# Fitting a minibinder to a deaminase-reductase domain protein

A site that mixes exposed hydrocarbon with charged side chains and backbone polar groups poses an awkward problem: a binder has to cover the greasy parts while replacing the hydrogen bonds of any water it displaces. Here that surface was formed by helices and loops of a bacterial bifunctional deaminase-reductase C-terminal domain-containing protein from Micrococcales. Every complex was a computed model, and every effect on binding was predicted from those models rather than measured.

Target sequence: MAKIVVSSMVSLDGYTEGAGGDVSQMPMDLAFAEHNADRVRSAGRLLFGATSYLGMMQYWPERVDDPDAIPEDRYIASRYATDLMLTVISDHLTDDDVAVWAERTEIVGRADAHDHLRRLRESESDDILIFGSRTLWTDLLAHGLVDELHLLVGPKVVVGDERAFEGIPSMDFELLNVRTWRDSSVVVLTYRPGNAAAPSGRGLAYN

Starting minibinder, 64 residues: MIKKLTLFQLAKYLRKKFQKGTITPEEFQLLFQMGFGGSDALNEDRKETVEYDVDEDIADLLNQ

Computed backbone of the complex, before any changes:
């Protein structure tokens, strides 16, 4: 049975990106690279939103031949380029948009996404991995479709536009692991999400 | 030429520019950052636009 695993950077003040979607303010050091290479090592499938697919599937395969890439990034790049299965959630991407990687890419409409992921979770054994893509993983989290949440906490106050958990109902998490590095200020918190609270009427919120 | 693009349209434009070999290093980094950003699952329906100076031959491909 596959796990749906999210790996997301968050700032110390709880943002995944700076104002205007700026992710350059987050340190992507060796700790970030090591942890994400480990996530990819356990993965058989990547899950994307449309914009994430267009960007990531252009970026990572080009890194295979980068002589300056550190081993972790070269490993990630090689997996993107060769053997990870690819699921993109989109109502607007066409076959032409995914043509370069068509043999490994499936496009799933947003109305079908939750049921499709439940089927993949049952039928596959390796992890289904999501990098970033806050609006995707927060939607899945709210619907019980995230099995592990890896928060890579960076040592910066970013003050972005939307908080990492913006729009999520109140819910609890079980701490599974804490990872630190001697030479990095990044801390990785691994959580198992509990069930999200069902949407409730205003009367319940007053108790 | 200056066009108003949604984020989804900008991502498609930059991908086309990469495929033509005319993408700048800054634009390539922007395409990566857009893929990593927080709003990608909903961005294709998002109507908010940014102004961007697009190559005219690629701009025709975005019109359809």
């Amino acid at each position: 049975m596959a796990k749906i695993v999210v790996s997301s950077m968050v700032s110390l003040d709880g943002y995944t990106e700076g104002a205007g979607g700026d992710v350059s303010q987050m340190p992507m050091d060796l700790a970030f690279a090591e942890h994400n290479a480990d996530r990819v090592r356990s993965a058989g499938r990547l899950l994307f939103g449309a914009t994430s697919y267009l960007g990531m599937m252009q970026y990572w395969p080009e890194r295979v031949d980068d002589p300056d890439a550190i081993p972790e990034d070269r490993y990630i790049a090689s997996r993107y380029a060769t053997d990870l299965m690819l699921t993109v959630i989109s109502d607007h991407l066409t076959d032409d948009d995914v043509a370069v990687w068509a043999e490994r890419t499936e496009i799933v409409g947003r109305a079908d996404a939750h049921d499709h992921l439940r089927r993949l979770r049952e039928s596959e054994s390796d992890d289904i991995l999501i990098f970033g893509s806050r609006t995707l993983w927060t939607d899945l989290l709210a619907h019980g479709l995230v099995d592990e949440l890896h928060l890579l906490v960076g040592p910066k106050v970013v003050v972005g536009d939307e908080r990492a958990f913006e729009g999520i109902p109140s819910m609890d998490f079980e701490l599974l692991n804490v990872r630190t590095w001697r030479d990095s200020s990044v801390v990785v918190l691994t959580y198992r999400p509990g069930n999200a609270a069902a949407p409730s009427g205003r009367g319940l919120a007053y108790n | 030429m200056i066009k108003k693009l949604t984020l989804f349209q900008l991502a498609k434009y930059l991908r086309k520019k990469f495929q033509k070999g005319t993408i700048t290093p800054e634009e390539f980094q922007l395409l990566f950052q857009m893929g990593f950003g927080g709003s990608d699952a909903l961005n294709e329906d998002r109507k908010e636009t940014v102004e961007y100076d697009v190559d005219e031959d690629i701009a025709d491909l975005l019109n359809q």

Each design was compared with its parent, the best design up to that point.

## Across the binding face

The first design combined Arg15 to Gln, Gln33 to Val and Met34 to His. In binder helix 1, Arg15 had rested against target Leu54 and Asp97, hydrogen bonding to the latter's backbone. In helix 2, Gln33 had touched target Val23, and Met34 target Thr51. Predicted binding was reduced. The model could not place this binder reliably, so the contacts offered no explanation.

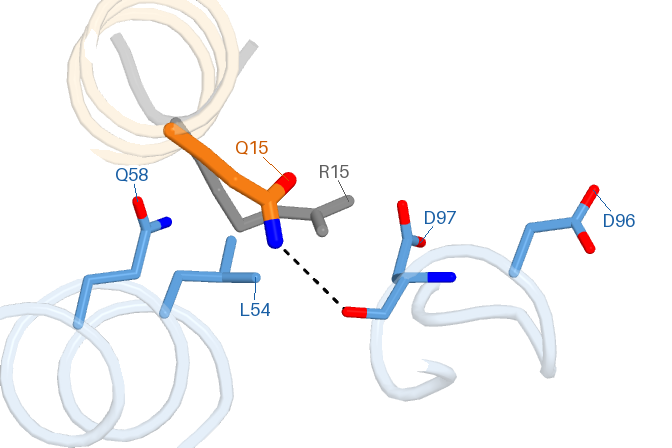
Arg15 to Gln near target Leu54, Gln58 and Asp97, with the old side chain gray, the new one orange and target residues blue. Only one of the repeated predictions is pictured each time, with dashes for its possible hydrogen bonds; the description keeps to bonds found in a majority of the models.

Asp40 to Ser shortened a helix 3 side chain that had lain against target Ser133. The edit was predicted to be tolerated, but was not carried forward. Although the binding geometry was uncertain, this parent seemed not to depend on a charge there.

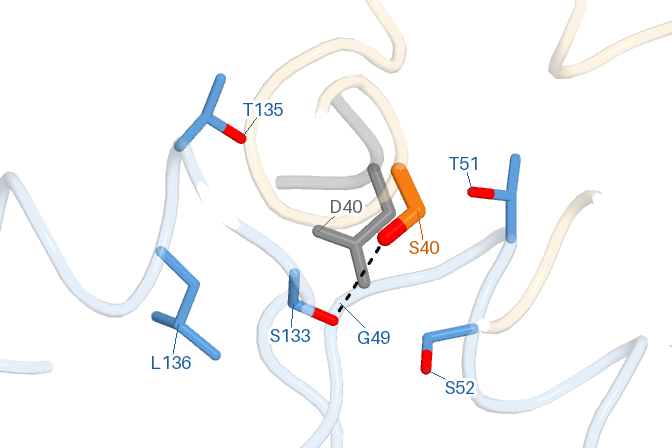
Asp40 to Ser among target Gly49, Thr51, Ser52 and Ser133.

Leu31 to Trp, Leu42 to Asp and Glu44 to Gly came together. Leu31 had covered target Gly55 and Gln58, and Leu42 had leaned on target Arg110 and Thr135. Glu44 had hydrogen bonded to a target loop, at Ser90 and the backbone of Asp91 and His92. This design ranked worse and had no dependable placement. Losing the bonds to the loop was one plausible cause, though no edit was isolated.

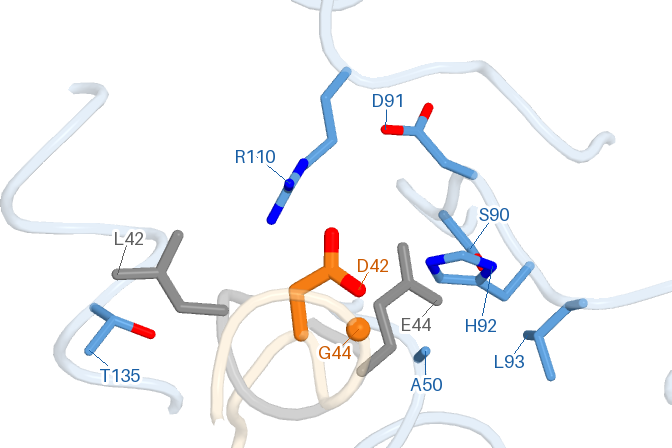
Leu42 to Asp and Glu44 to Gly, laid onto the parent's pose, near target Ser90, His92, Arg110 and Thr135.

Ala11 to Glu replaced a helix 1 methyl group that had touched target Leu54. The design came out behind in the prediction. No trustworthy contacts emerged, but a long, charged side chain probably fitted poorly so close to a leucine.

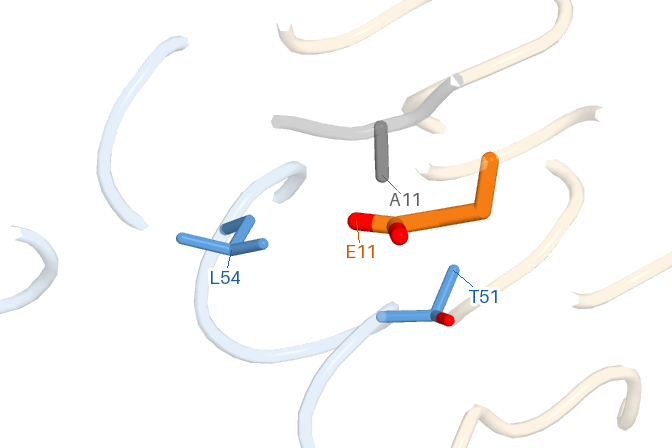
Ala11 to Glu beside target Thr51 and Leu54.

## Helix 2 and its neighbors

Another design joined Phe32 to Met, Gly37 to Glu and Glu44 to Lys. Binder Phe32 had lain against target Tyr59, and Glu44 had held the target's Ser90 loop. Gly37, in the loop after helix 2, had only grazed target Glu17, Val23, Ser133 and Arg134. The combination was predicted to be damaging and left the binder's position unresolved. Lysine cannot accept hydrogen bonds as glutamate does, but either of the other edits could also have contributed.

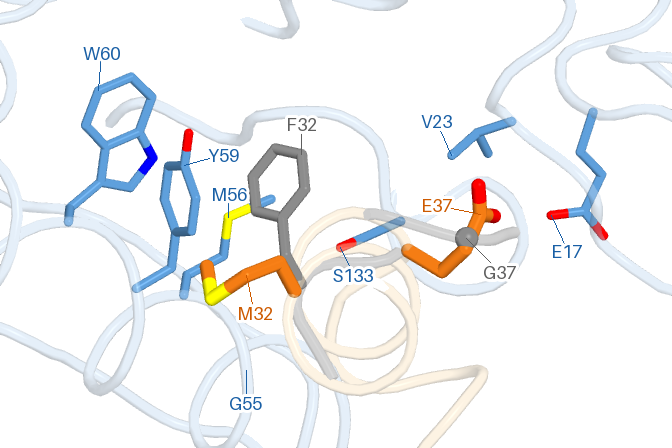
Gly37 to Glu and Phe32 to Met, laid onto the parent's pose, near target Glu17, Val23 and Tyr59.

Next came Phe18 to Lys, Gly35 to Asn and Glu44 to Thr. Phe18 in helix 1 had contacted target Gln58 and Glu62, the backbone of Gly35 in helix 2 had hydrogen bonded to target Ser52, and Glu44 had engaged the same loop as before. Predicted binding fell, and no clear arrangement emerged. Every design that replaced Glu44 had ranked worse, which suggested that it mattered, though it was never changed alone.

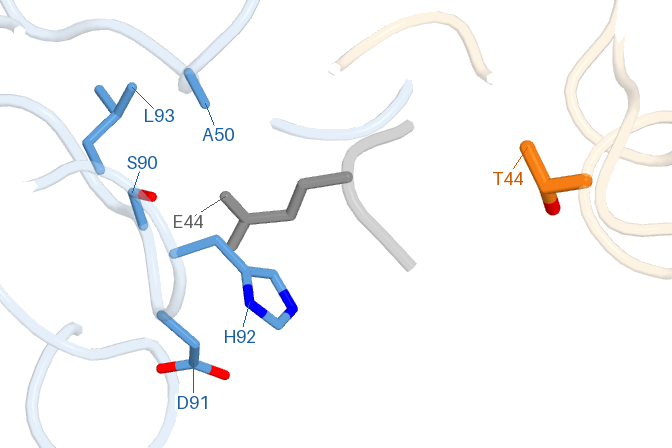
Glu44 to Thr, laid onto the parent's pose, beside target Ser90, Asp91 and His92.

Phe32 to Ser, Phe36 to Leu and Asp40 to Phe were then combined. Binder Phe32 and Asp40 had touched target Tyr59 and Ser133 respectively, while Phe36 had reached from helix 2 to target Met9, Met28, Phe32 and Met56. The design ranked worse. Without a reliable structure, the loss of aromatic surface against that hydrophobic patch remained only a possible reason.

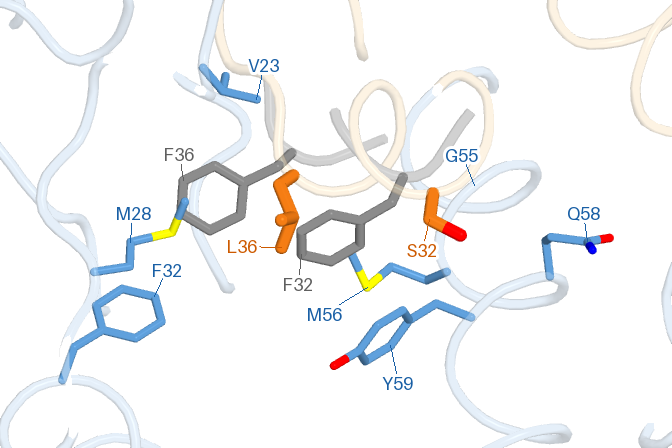
Binder edits Phe36 to Leu and Phe32 to Ser near target Met28, Phe32, Met56 and Tyr59.

Leu31 to Asn put an amide where leucine had covered Gly55 and Gln58 of a target helix. Predicted binding was essentially unchanged, and the parent was retained. The new contacts could not be read with confidence, but the leucine appeared dispensable in this background.

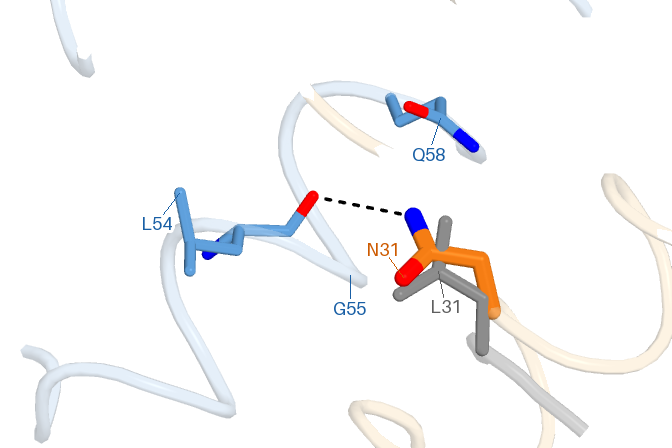
Leu31 to Asn facing target Leu54, Gly55 and Gln58.

Phe32 to Leu, on its own, replaced the binder ring that had met target Tyr59. This design ranked about level with the parent and was not kept. Leucine still touched Tyr59. Binder Phe36 traded target Met28 for Tyr59 and Trp60, the backbone of binder Asp40 bonded to target Thr51, and binder Ala11 left target Leu54. Position 32 apparently did not require an aromatic ring.

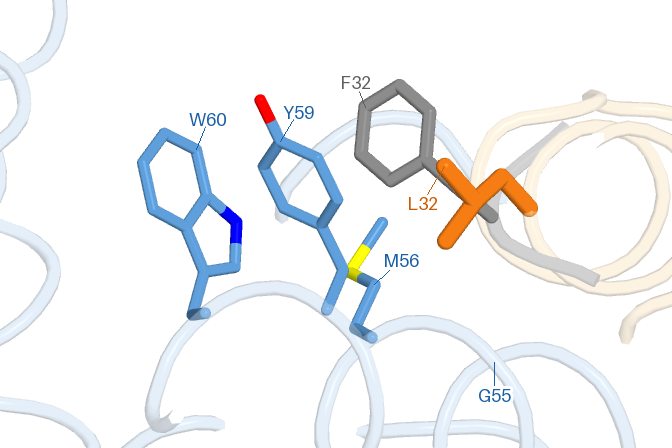
Binder Phe32 to Leu beside target Met56, Tyr59 and Trp60.

## The end of helix 3

Asp45 to Val replaced a carboxylate that had formed a salt bridge with target Arg110 and a hydrogen bond with target His92. The edit was predicted to be damaging. The modelled placement was unreliable, but valine can make neither interaction, which probably explained the loss.

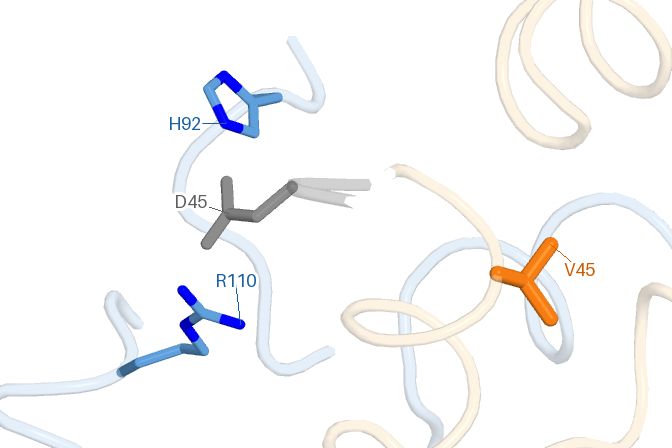
Asp45 to Val, laid onto the parent's pose, with target His92 and Arg110.

Asp45 to Tyr offered a ring and a hydroxyl in place of the same links to target Arg110 and His92. It too came out behind in the prediction, again with uncertain geometry. Since neither a small hydrophobe nor a large hydrogen-bonding aromatic could substitute, a compact negative charge seemed to be what counted.

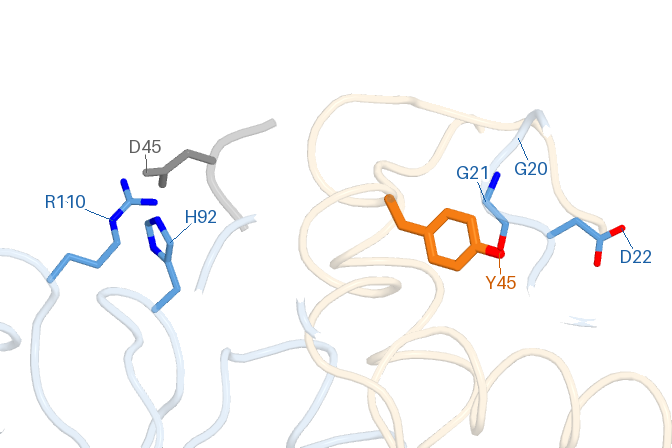
Asp45 to Tyr, laid onto the parent's pose, near target Asp22, His92 and Arg110.

## Helix 1 beside target Glu62

Phe18 to Trp enlarged the ring that had rested on target Gln58 and Glu62. Predicted binding was greatly improved, and this design became the parent. Trp18 kept the contact with target Gln58, reached Val100 and hydrogen bonded to Glu62. The indole probably suited this mixed surface because it offers both a broad face and an NH donor, which phenylalanine lacks. Elsewhere, binder Leu31 gained target Leu54, the backbone of binder Phe28 bonded to target Gln58, and binder Ala11 shifted from target Leu54 to Thr51.

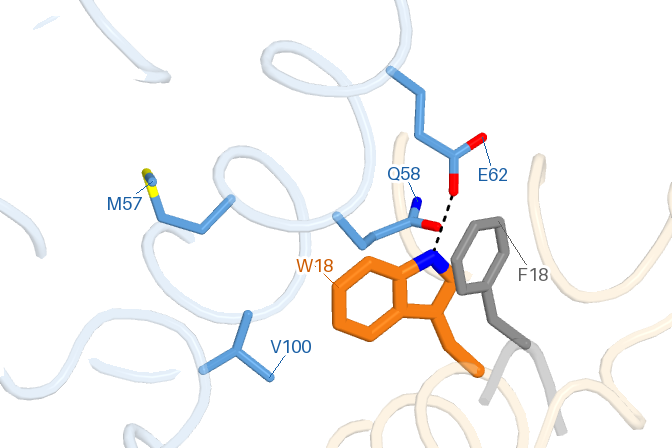
Phe18 to Trp among target Gln58, Glu62 and Val100.

## Helix 3 and the start of a target helix

Leu42 to Asp was now made alone, replacing the side chain that had lain against target Arg110 and Thr135. The design ranked better, and the edit was carried forward. Asp42 occupied a different spot, against target Gly49 and Thr51, where it hydrogen bonded to the backbone of Ala50, Thr51 and Ser52 and to the side chains of Ser52 and Ser133.

The first turn of a helix exposes backbone NH groups, and capping them with a carboxylate probably outweighed a new approach of binder Asp40 to the like-charged target Glu162. The earlier loss with Asp42 may therefore have reflected its companion edits or the different parent.

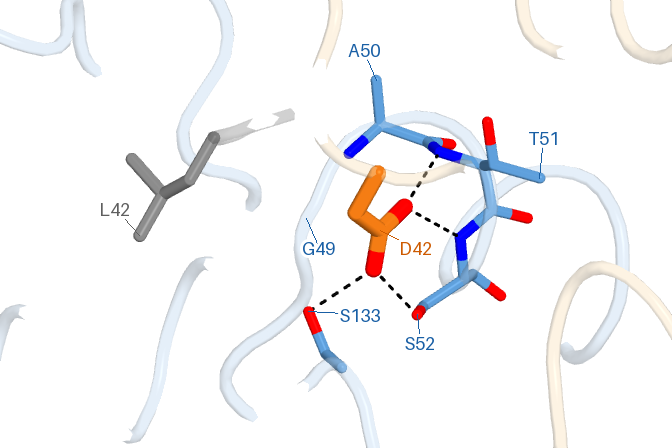
Leu42 to Asp, with the old binder laid onto the new pose, near target Gly49, Ala50, Thr51, Ser52 and Ser133.

## Helices 1 and 2 around target Gln58

Arg15 to Phe replaced a residue that had touched target Leu54 and bonded to the backbone of target Asp97. The edit was predicted to be advantageous and joined the parent. Phe15 gave up the hydrogen bond but nestled against target Leu54, Gln58 and Trp101. A rigid ring probably covered this largely nonpolar patch better than a flexible, polar side chain could.

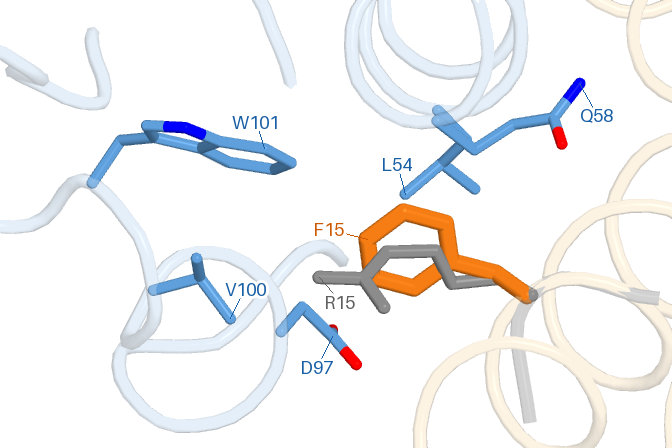
Arg15 to Phe near target Leu54, Gln58, Asp97 and Trp101.

Phe28 to Lys, Gln33 to Met and Gly37 to Ser were made together. Phe28 in helix 2 had contacted target Gln58, Tyr59 and Glu62, Gln33 had touched target Val23, and Gly37 had brushed target Glu17 and Val23. The design came out ahead in the prediction, and all three edits were kept.

Lys28 retained a backbone hydrogen bond to target Gln58 and formed a salt bridge with Glu62. Met33 spanned target Val23 and Ser24, while Ser37 made only glancing contact. Binder Gly38 gained a backbone bond to target Arg134, although some links were lost, including that of binder Lys16 to target Asp97. Charge pairing and broader packing may both have helped, but the credit could not be divided.

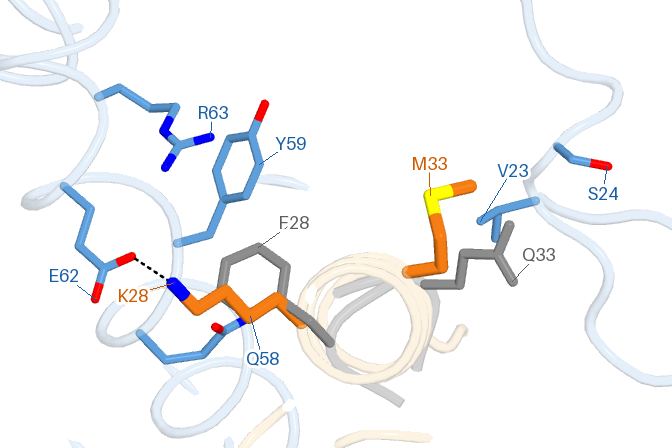
Phe28 to Lys and Gln33 to Met with target Val23, Ser24, Gln58, Tyr59 and Glu62.

## The whole interface

That design was the best overall and ranked far better than the start in the prediction. It carried Phe15, Trp18, Lys28, Met33, Ser37 and Asp42.

Final sequence: MIKKLTLFQLAKYLFKKWQKGTITPEEKQLLFMMGFSGSDADNEDRKETVEYDVDEDIADLLNQ

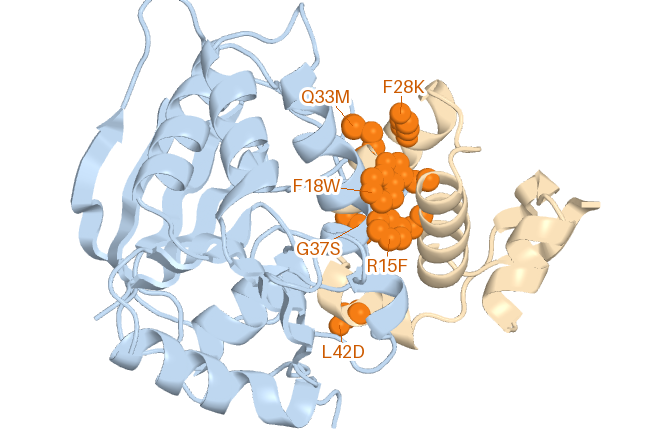
The final complex, with the target pale blue, the binder pale orange and side chains that differ from the start as orange spheres.

In the final model, which was confident, binder Asp40 capped the target helix at Ala50 to Ser52, while Asp42 lay against target Thr135 and Tyr206. The case for a carboxylate at that spot was thus firmer than the identity of the residue supplying it.

The predictions favored aromatic side chains on binder helix 1: above all Trp18, packing while donating a hydrogen bond to target Glu62, and also Phe15 against target Leu54 and Trp101. On helix 3 they favored acids, with Asp42, Asp45 facing target Arg110 and, less certainly, Glu44 at the target's Ser90 loop. Lys28, Met33 and Ser37 were favored as a set, and Phe36 stayed on the target's methionine patch, though it was never edited alone. The starting binder tolerated Asn31, Leu32 or Ser40. The clearest things to avoid, by these predictions, were glutamate in place of the binder's small Ala11 and the loss of its carboxylate at position 45.